Scientist: An exposed phenylalanine sits on a helix at this site of S-adenosylmethionine decarboxylase from a Paracoccaceae bacterium. The binder is a nanobody, numbered sequentially along its chain.

Target: MHSHILLKATLDASNPLLTNTVFGSSFLIEWIRMNGMNIIGKPVMHKFETQKDCVNKPGGISGIALLCESHVSIHTYPEIQTIYADMFSCKILDKEKNLSFIKRYEPKSMDFDLIFRN

Starting nanobody: QVQLQESGGGLVQAGGSLRLTCALSERYFRFMSMGWFRQPPGKEREFVASLRGVLGEIHYTDSVKGRFTISRDNAENTLYLQMNSLKTEDTAVYYCAAQPAAVEFREDTADYWGQGTQVTVSS

Computed backbone of the complex, before any changes:
Amino acid sequence: MHSHILLKATLDASNPLLTNTVFGSSFLIEWIRMNGMNIIGKPVMHKFETQKDCVNKPGGISGIALLCESHVSIHTYPEIQTIYADMFSCKILDKEKNLSFIKRYEPKSMDFDLIFRN
Amino acid sequence: QVQLQESGGGLVQAGGSLRLTCALSERYFRFMSMGWFRQPPGKEREFVASLRGVLGEIHYTDSVKGRFTISRDNAENTLYLQMNSLKTEDTAVYYCAAQPAAVEFREDTADYWGQGTQVTVSS
């Protein structure tokens, strides 16, 4: 049985998670650690510039981290102040613990789903 | 530009207390990993205490556990180090340091440093 968290959230426009790969990397690492899991290597992060591909998220970031048989990811869209993130885990994740972690980033709104996959 | 300013140092007798303060000029202060280092006379700078990650995990070097308390006030953008039961070996210049939130917080990973505040513990 695997757990899958699906997150969409809006943040204050100046929240550094929207645009800063160091904060994005820290978000993924901390999210993994709070669930008692260990990252393999380090997150792969990318910052999108307005003059480059993926013009739909200028200034945004994307990141992914691998775990043993698992992953966690984030994609941000500063122009609409939105993040999309997911965690696919071989563990049974705790909804309230994960909600409490996300709330520390002070989302203005949040769609959070925890799905168990067989 | 991120700026850190320490204050609260001074001269104190052994067994006394001091509270160090570090003000951070960063809008998203609460997302910073922060901590304290000290440089005793004639020695290398060494780790004292930190608040790491967005969860604020607290770490202390062994020699200060039970005597020092690190804390922060997000409303005032301020980090504190409460130092109790001071010993002469606690004499040092104390530095505040910061970086964006991360689980690693070492001298070589900290991005921002204050100018230091002198703490002198007399016997």
């Amino acid at each position: 049985m695997h757990s899958h968290i699906l997150l969409k959230a809006t943040l204050d426009a100046s929240n550094p998670l929207l645009t800063n790969t160091v904060f994005g990397s820290s978000f993924l690492i901390e999210w993994i650690r709070m669930n008692g899991m260990n990252i393999i290597g380090k997150p792969v992060m990318h910052k999108f510039e307005t003059q480059k591909d993926c013009v739909n998220k200028p200034g945004g970031i994307s990141g992914i981290a691998l775990l043993c048989e698992s992953h966690v990811s984030i994609h941000t869209y500063p122009e609409i102040q939105t993040i999309y993130a997911d965690m696919f885990s071989c563990k049974i994740l705790d909804k309230e613990k994960n909600l409490s972690f996300i709330k520390r980033y002070e989302p203005k709104s949040m769609d959070f789903d925890l799905i168990f996959r067989n | 530009q991120v700026q850190l300013q320490e204050s609260g140092g001074g001269l104190v007798q052994a067994g006394g207390s001091l509270r160090l303060t570090c003000a951070l000029s960063e809008r998203y202060f609460r997302f910073m990993s922060m901590g304290w280092f000290r440089q005793p006379p004639g020695k290398e700078r060494e780790f004292v205490a930190s608040l790491r990650g967005v969860l604020g995990e607290i770490h202390y070097t062994d020699s200060v556990k039970g005597r020092f308390t690190i804390s922060r006030d997000n409303a005032e953008n301020t980090l504190y180090l409460q130092m109790n039961s001071l010993k002469t070996e606690d004499t040092a210049v104390y530095y505040c340091a910061a970086q964006p939130a991360a689980v690693e917080f070492r001298e070589d990973t900290a991005d921002y440093w204050g100018q230091g505040t002198q703490v002198t513990v007399s016997s």

Colleague: That is the target's F23. Every structure here, and every gain, loss or tie, is a computational estimate rather than a measurement. Each mutant is compared with the template, the best design so far.

Scientist: Take R to W at position 27, in CDR1. The arginine makes a salt bridge with the target's D12 and a hydrogen bond to S14.

Colleague: Predicted affinity is much higher, and this becomes the template. W27 keeps the bond to S14 and lies against N15. A broad ring probably suits this target loop better than an exposed charge pair.

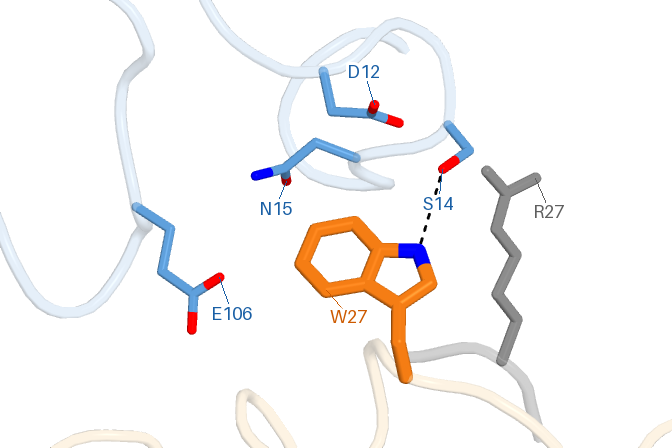
R to W at position 27 near target D12, S14 and N15, with the old side chain gray, the new orange and the target blue. Throughout, dashed lines are the polar contacts of just the one model drawn; the text counts only contacts that most of the models share.

Scientist: What about V to N at position 54, in CDR2? Valine rests against the target's R104 and Y105, while its backbone bonds to E30 and R104.

Colleague: The mutant ranks far lower, with no reliable placement on the target. A polar amide may be a poor substitute for that nonpolar packing.

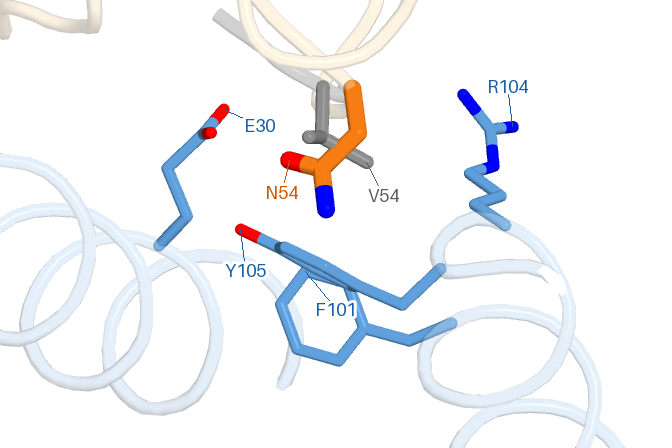
V to N at position 54, overlaid on the template's pose, near target E30, R104 and Y105.

Scientist: Now F to Y at position 31 with L to Y at position 55. F31 touches the target's N15, P16, F23 and Y105; L55 touches E30, M34 and F101.

Colleague: Predicted binding is sharply reduced. The nanobody shifts, Y31 leaves F23 and Y105, and Y55 packs only against R104. The larger, more polar side chains may not fit, though this pair cannot show which is responsible.

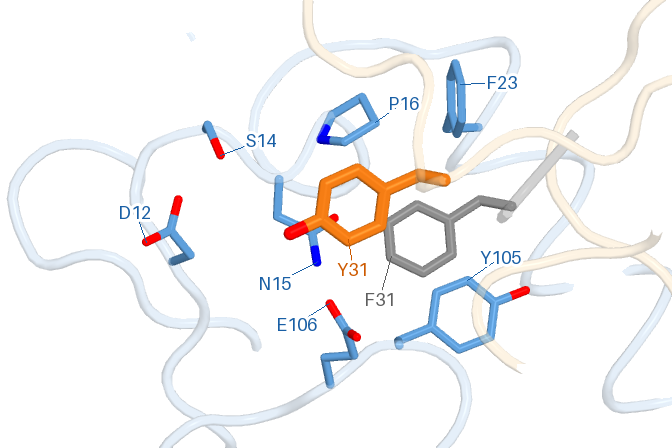
F to Y at position 31, with target N15, P16, F23 and Y105.

Scientist: And R to N at position 30, where arginine forms a salt bridge with the target's E106?

Colleague: It is much less likely to bind, by the model. N30 hydrogen-bonds to E106 and the backbone of R104, but the charge pair is gone, as are CDR2's backbone bonds to the target's E30. Positive charge seems valuable here.

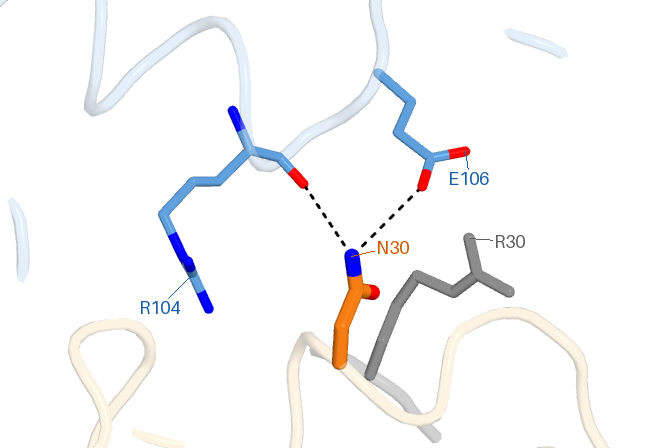
R to N at position 30, with target R104 and E106.

Scientist: Suppose we combine Y to Q at position 28 and E to R at position 57. Y28 lies on the target's P16, and E57 pairs with its R33.

Colleague: That is expected to reduce affinity greatly, and no dependable pose emerges. Losing the ring on proline could matter, as could putting a positive charge opposite R33; the effects cannot be separated.

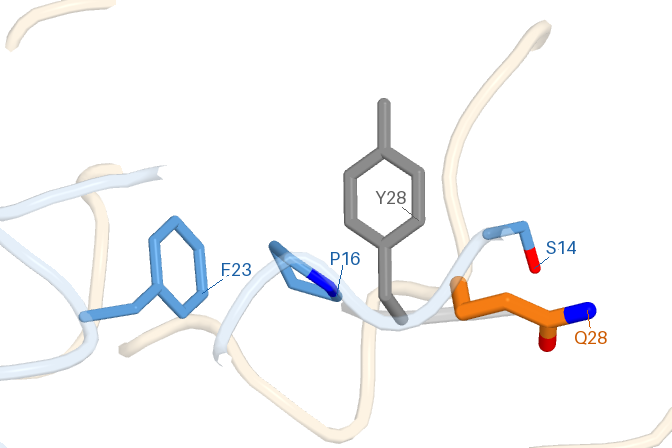
Y to Q at position 28, with target S14, P16 and F23.

Scientist: How does F to V at position 31 fare, given the ring's contacts with the target's N15, P16, F23 and Y105?

Colleague: It ranks far lower. Of those, valine keeps only Y105, and it adds R104. It is probably too short to span the patch.

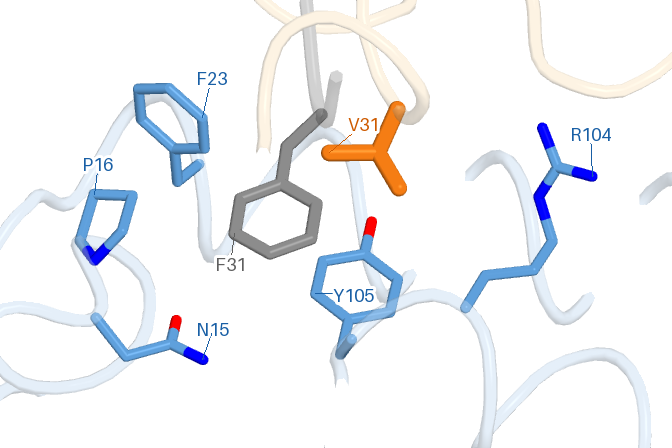
F to V at position 31, with target P16, F23, R104 and Y105.

Scientist: Consider G to R at position 53. The glycine just grazes the target's E30.

Colleague: Predicted affinity is far lower, and the model finds no convincing arrangement. Despite the acid nearby, arginine may lack room, or the loop may need glycine's flexibility.

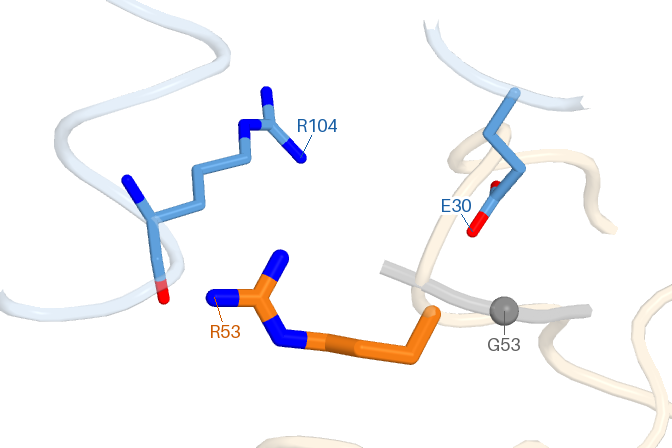
G to R at position 53, overlaid on the template's pose, near target E30 and R104.

Scientist: In CDR3, proline sits against the target's V22 and F23. What does P to K at position 100 do?

Colleague: Predicted binding is improved, so K100 joins W27 in the template. Lysine keeps both contacts, presumably through its hydrocarbon stem, and its backbone bonds to the target's S26. Removing proline's constraint may allow that bond.

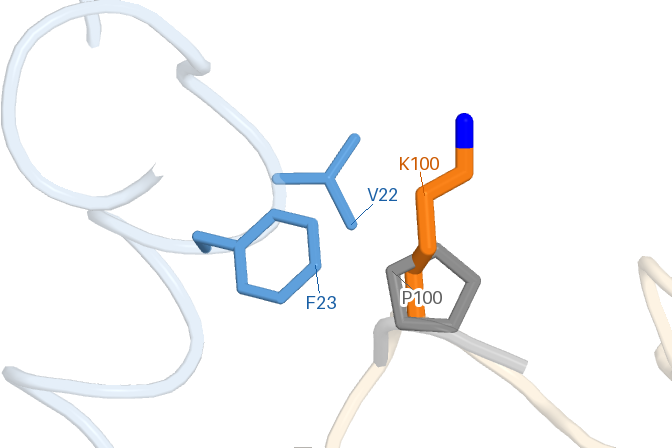
P to K at position 100, with target V22 and F23.

Scientist: Then A to V at position 102? Alanine touches the target's S26 and E30, with backbone bonds to S26 and R33.

Colleague: Predicted binding is essentially unchanged, and the template keeps alanine. Valine reaches the target's I29 but loses the bond to R33, perhaps an even trade.

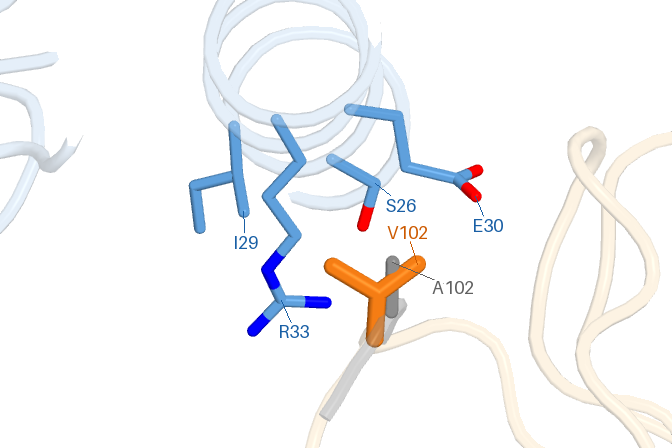
A to V at position 102, with target S26, I29, E30 and R33.

Scientist: Take F to Q at position 31 with M to L at position 32. Both original residues touch the target's F23, and F31 also meets N15, P16 and Y105.

Colleague: The pair is expected to reduce affinity. Both stay on F23, and Q31 keeps Y105 and hydrogen-bonds to N15, but leaves P16. An amide may suit this largely nonpolar patch poorly, although L32 could contribute too.

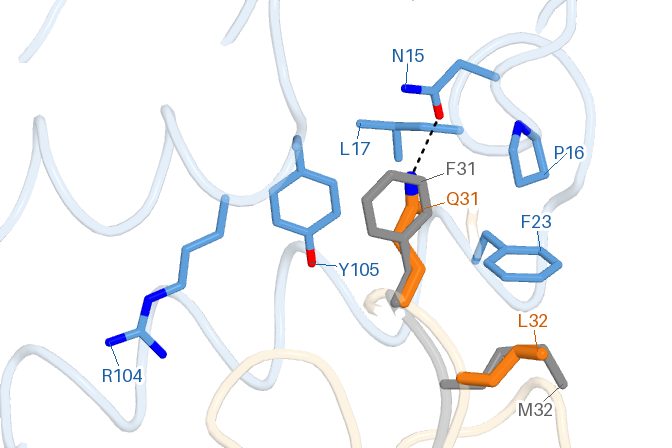
F to Q at position 31 and M to L at position 32, with target N15, P16, F23 and Y105.

Scientist: What about F to V at position 31 with K100 present? The ring still covers the target's N15, P16, F23 and Y105.

Colleague: Predicted affinity is lower. Valine holds F23 and Y105 this time but misses N15 and P16, again suggesting insufficient reach.

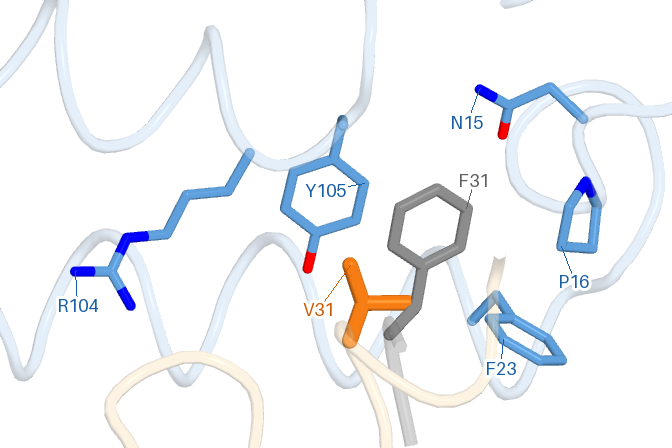
F to V at position 31, with target N15, P16, F23 and Y105.

Scientist: And L to Y at position 55 alone? Leucine contacts the target's E30, M34, F101 and R104, and its backbone bonds to E30.

Colleague: This mutant is less likely to bind, by the model. Tyrosine retains the other contacts but loses both the packing and the bond at E30. Its bulk may hold the loop away.

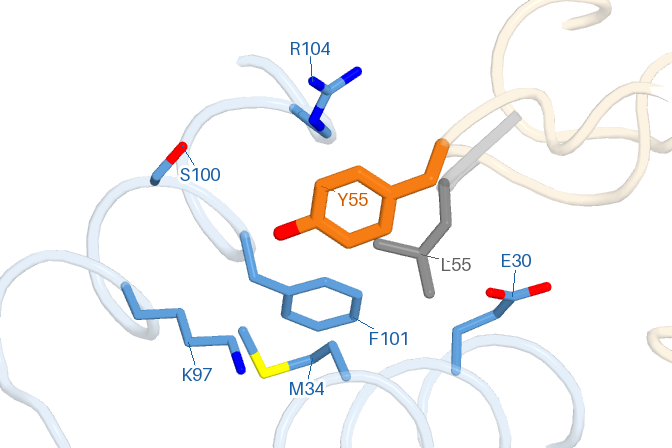
L to Y at position 55, with target E30, M34, F101 and R104.

Scientist: How about F to T at position 31, replacing the ring that touches the target's N15, P16, F23 and Y105?

Colleague: It ranks lower. Threonine reaches only Y105, probably being too short and polar to cover the rest.

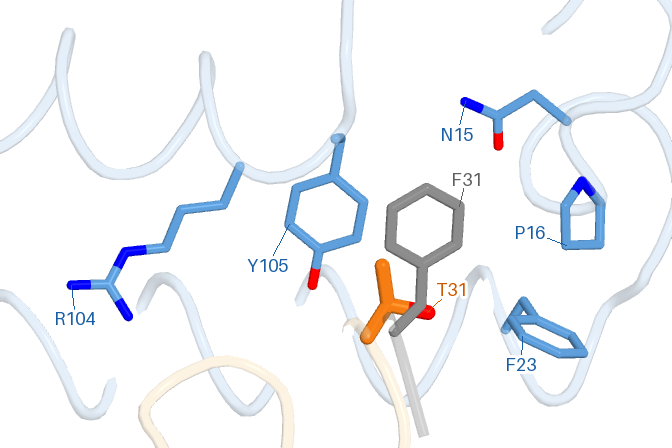
F to T at position 31, with target N15, P16, F23 and Y105.

Scientist: Now F to L at position 31 with M to F at position 32. F31 has those same partners, and M32 touches the target's F23.

Colleague: Together they are expected to enhance affinity, and both enter the template. L31 keeps P16, F23 and Y105, while F32 sits against F23. Leucine's nonpolar reach and the neighbouring ring may fit well together, but neither mutation can be credited alone.

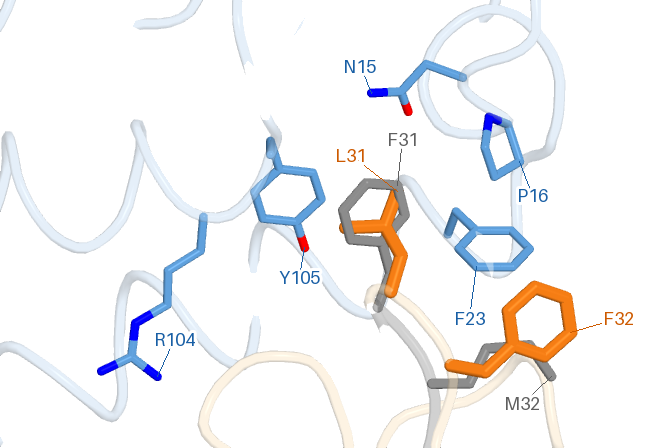
F to L at position 31 and M to F at position 32, with target P16, F23 and Y105.

Scientist: What happens with L to A at position 55? Leucine lies against the target's E30, M34 and F101, with backbone bonds to E30 and R104.

Colleague: Predicted binding is reduced. The backbone bonds survive, but the packing disappears, along with the salt bridge from the binder's E57 to the target's R33. Alanine seems too small for this spot.

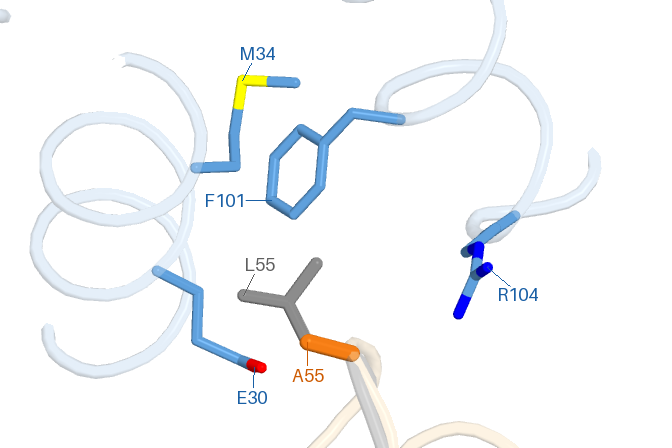
L to A at position 55, with target E30, M34, F101 and R104.

Scientist: Which design comes out best overall?

Colleague: The one carrying W27, L31, F32 and K100. Its modelled interface is confident, and its predicted affinity is far higher than at the start.

Final nanobody: QVQLQESGGGLVQAGGSLRLTCALSEWYFRLFSMGWFRQPPGKEREFVASLRGVLGEIHYTDSVKGRFTISRDNAENTLYLQMNSLKTEDTAVYYCAAQKAAVEFREDTADYWGQGTQVTVSS

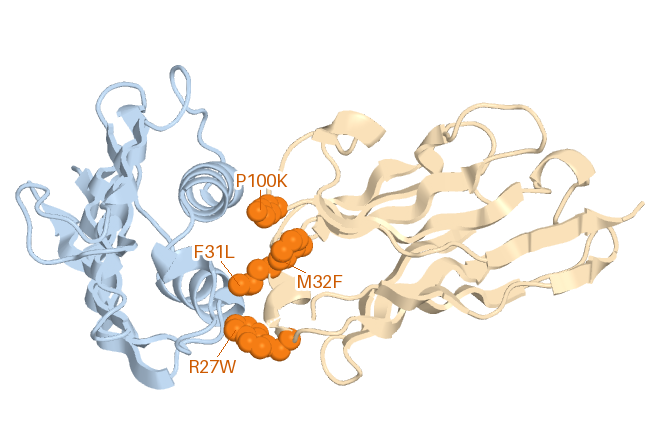
The final complex, with the target pale blue, the binder pale orange and the changed side chains as orange spheres.

Scientist: So what does this target want from a binder?

Colleague: The predictions favor nonpolar coverage of the target's P16, F23 and Y105, supplied by the binder's L31 with F32, flanked by Y28 and the stem of K100. They favor tryptophan at 27 against the target's S14 and N15, and arginine at 30 opposite its E106. In CDR2, they favor glycine at 53, valine at 54 and leucine at 55, with backbone bonds to the target's E30 and R104 and packing on its M34, F101 and Y105. E57 pairs with the target's R33, though its contribution is never isolated.

They argue against short or polar side chains at 31, asparagine at 30 or 54, arginine at 53, and either tyrosine or alanine at 55.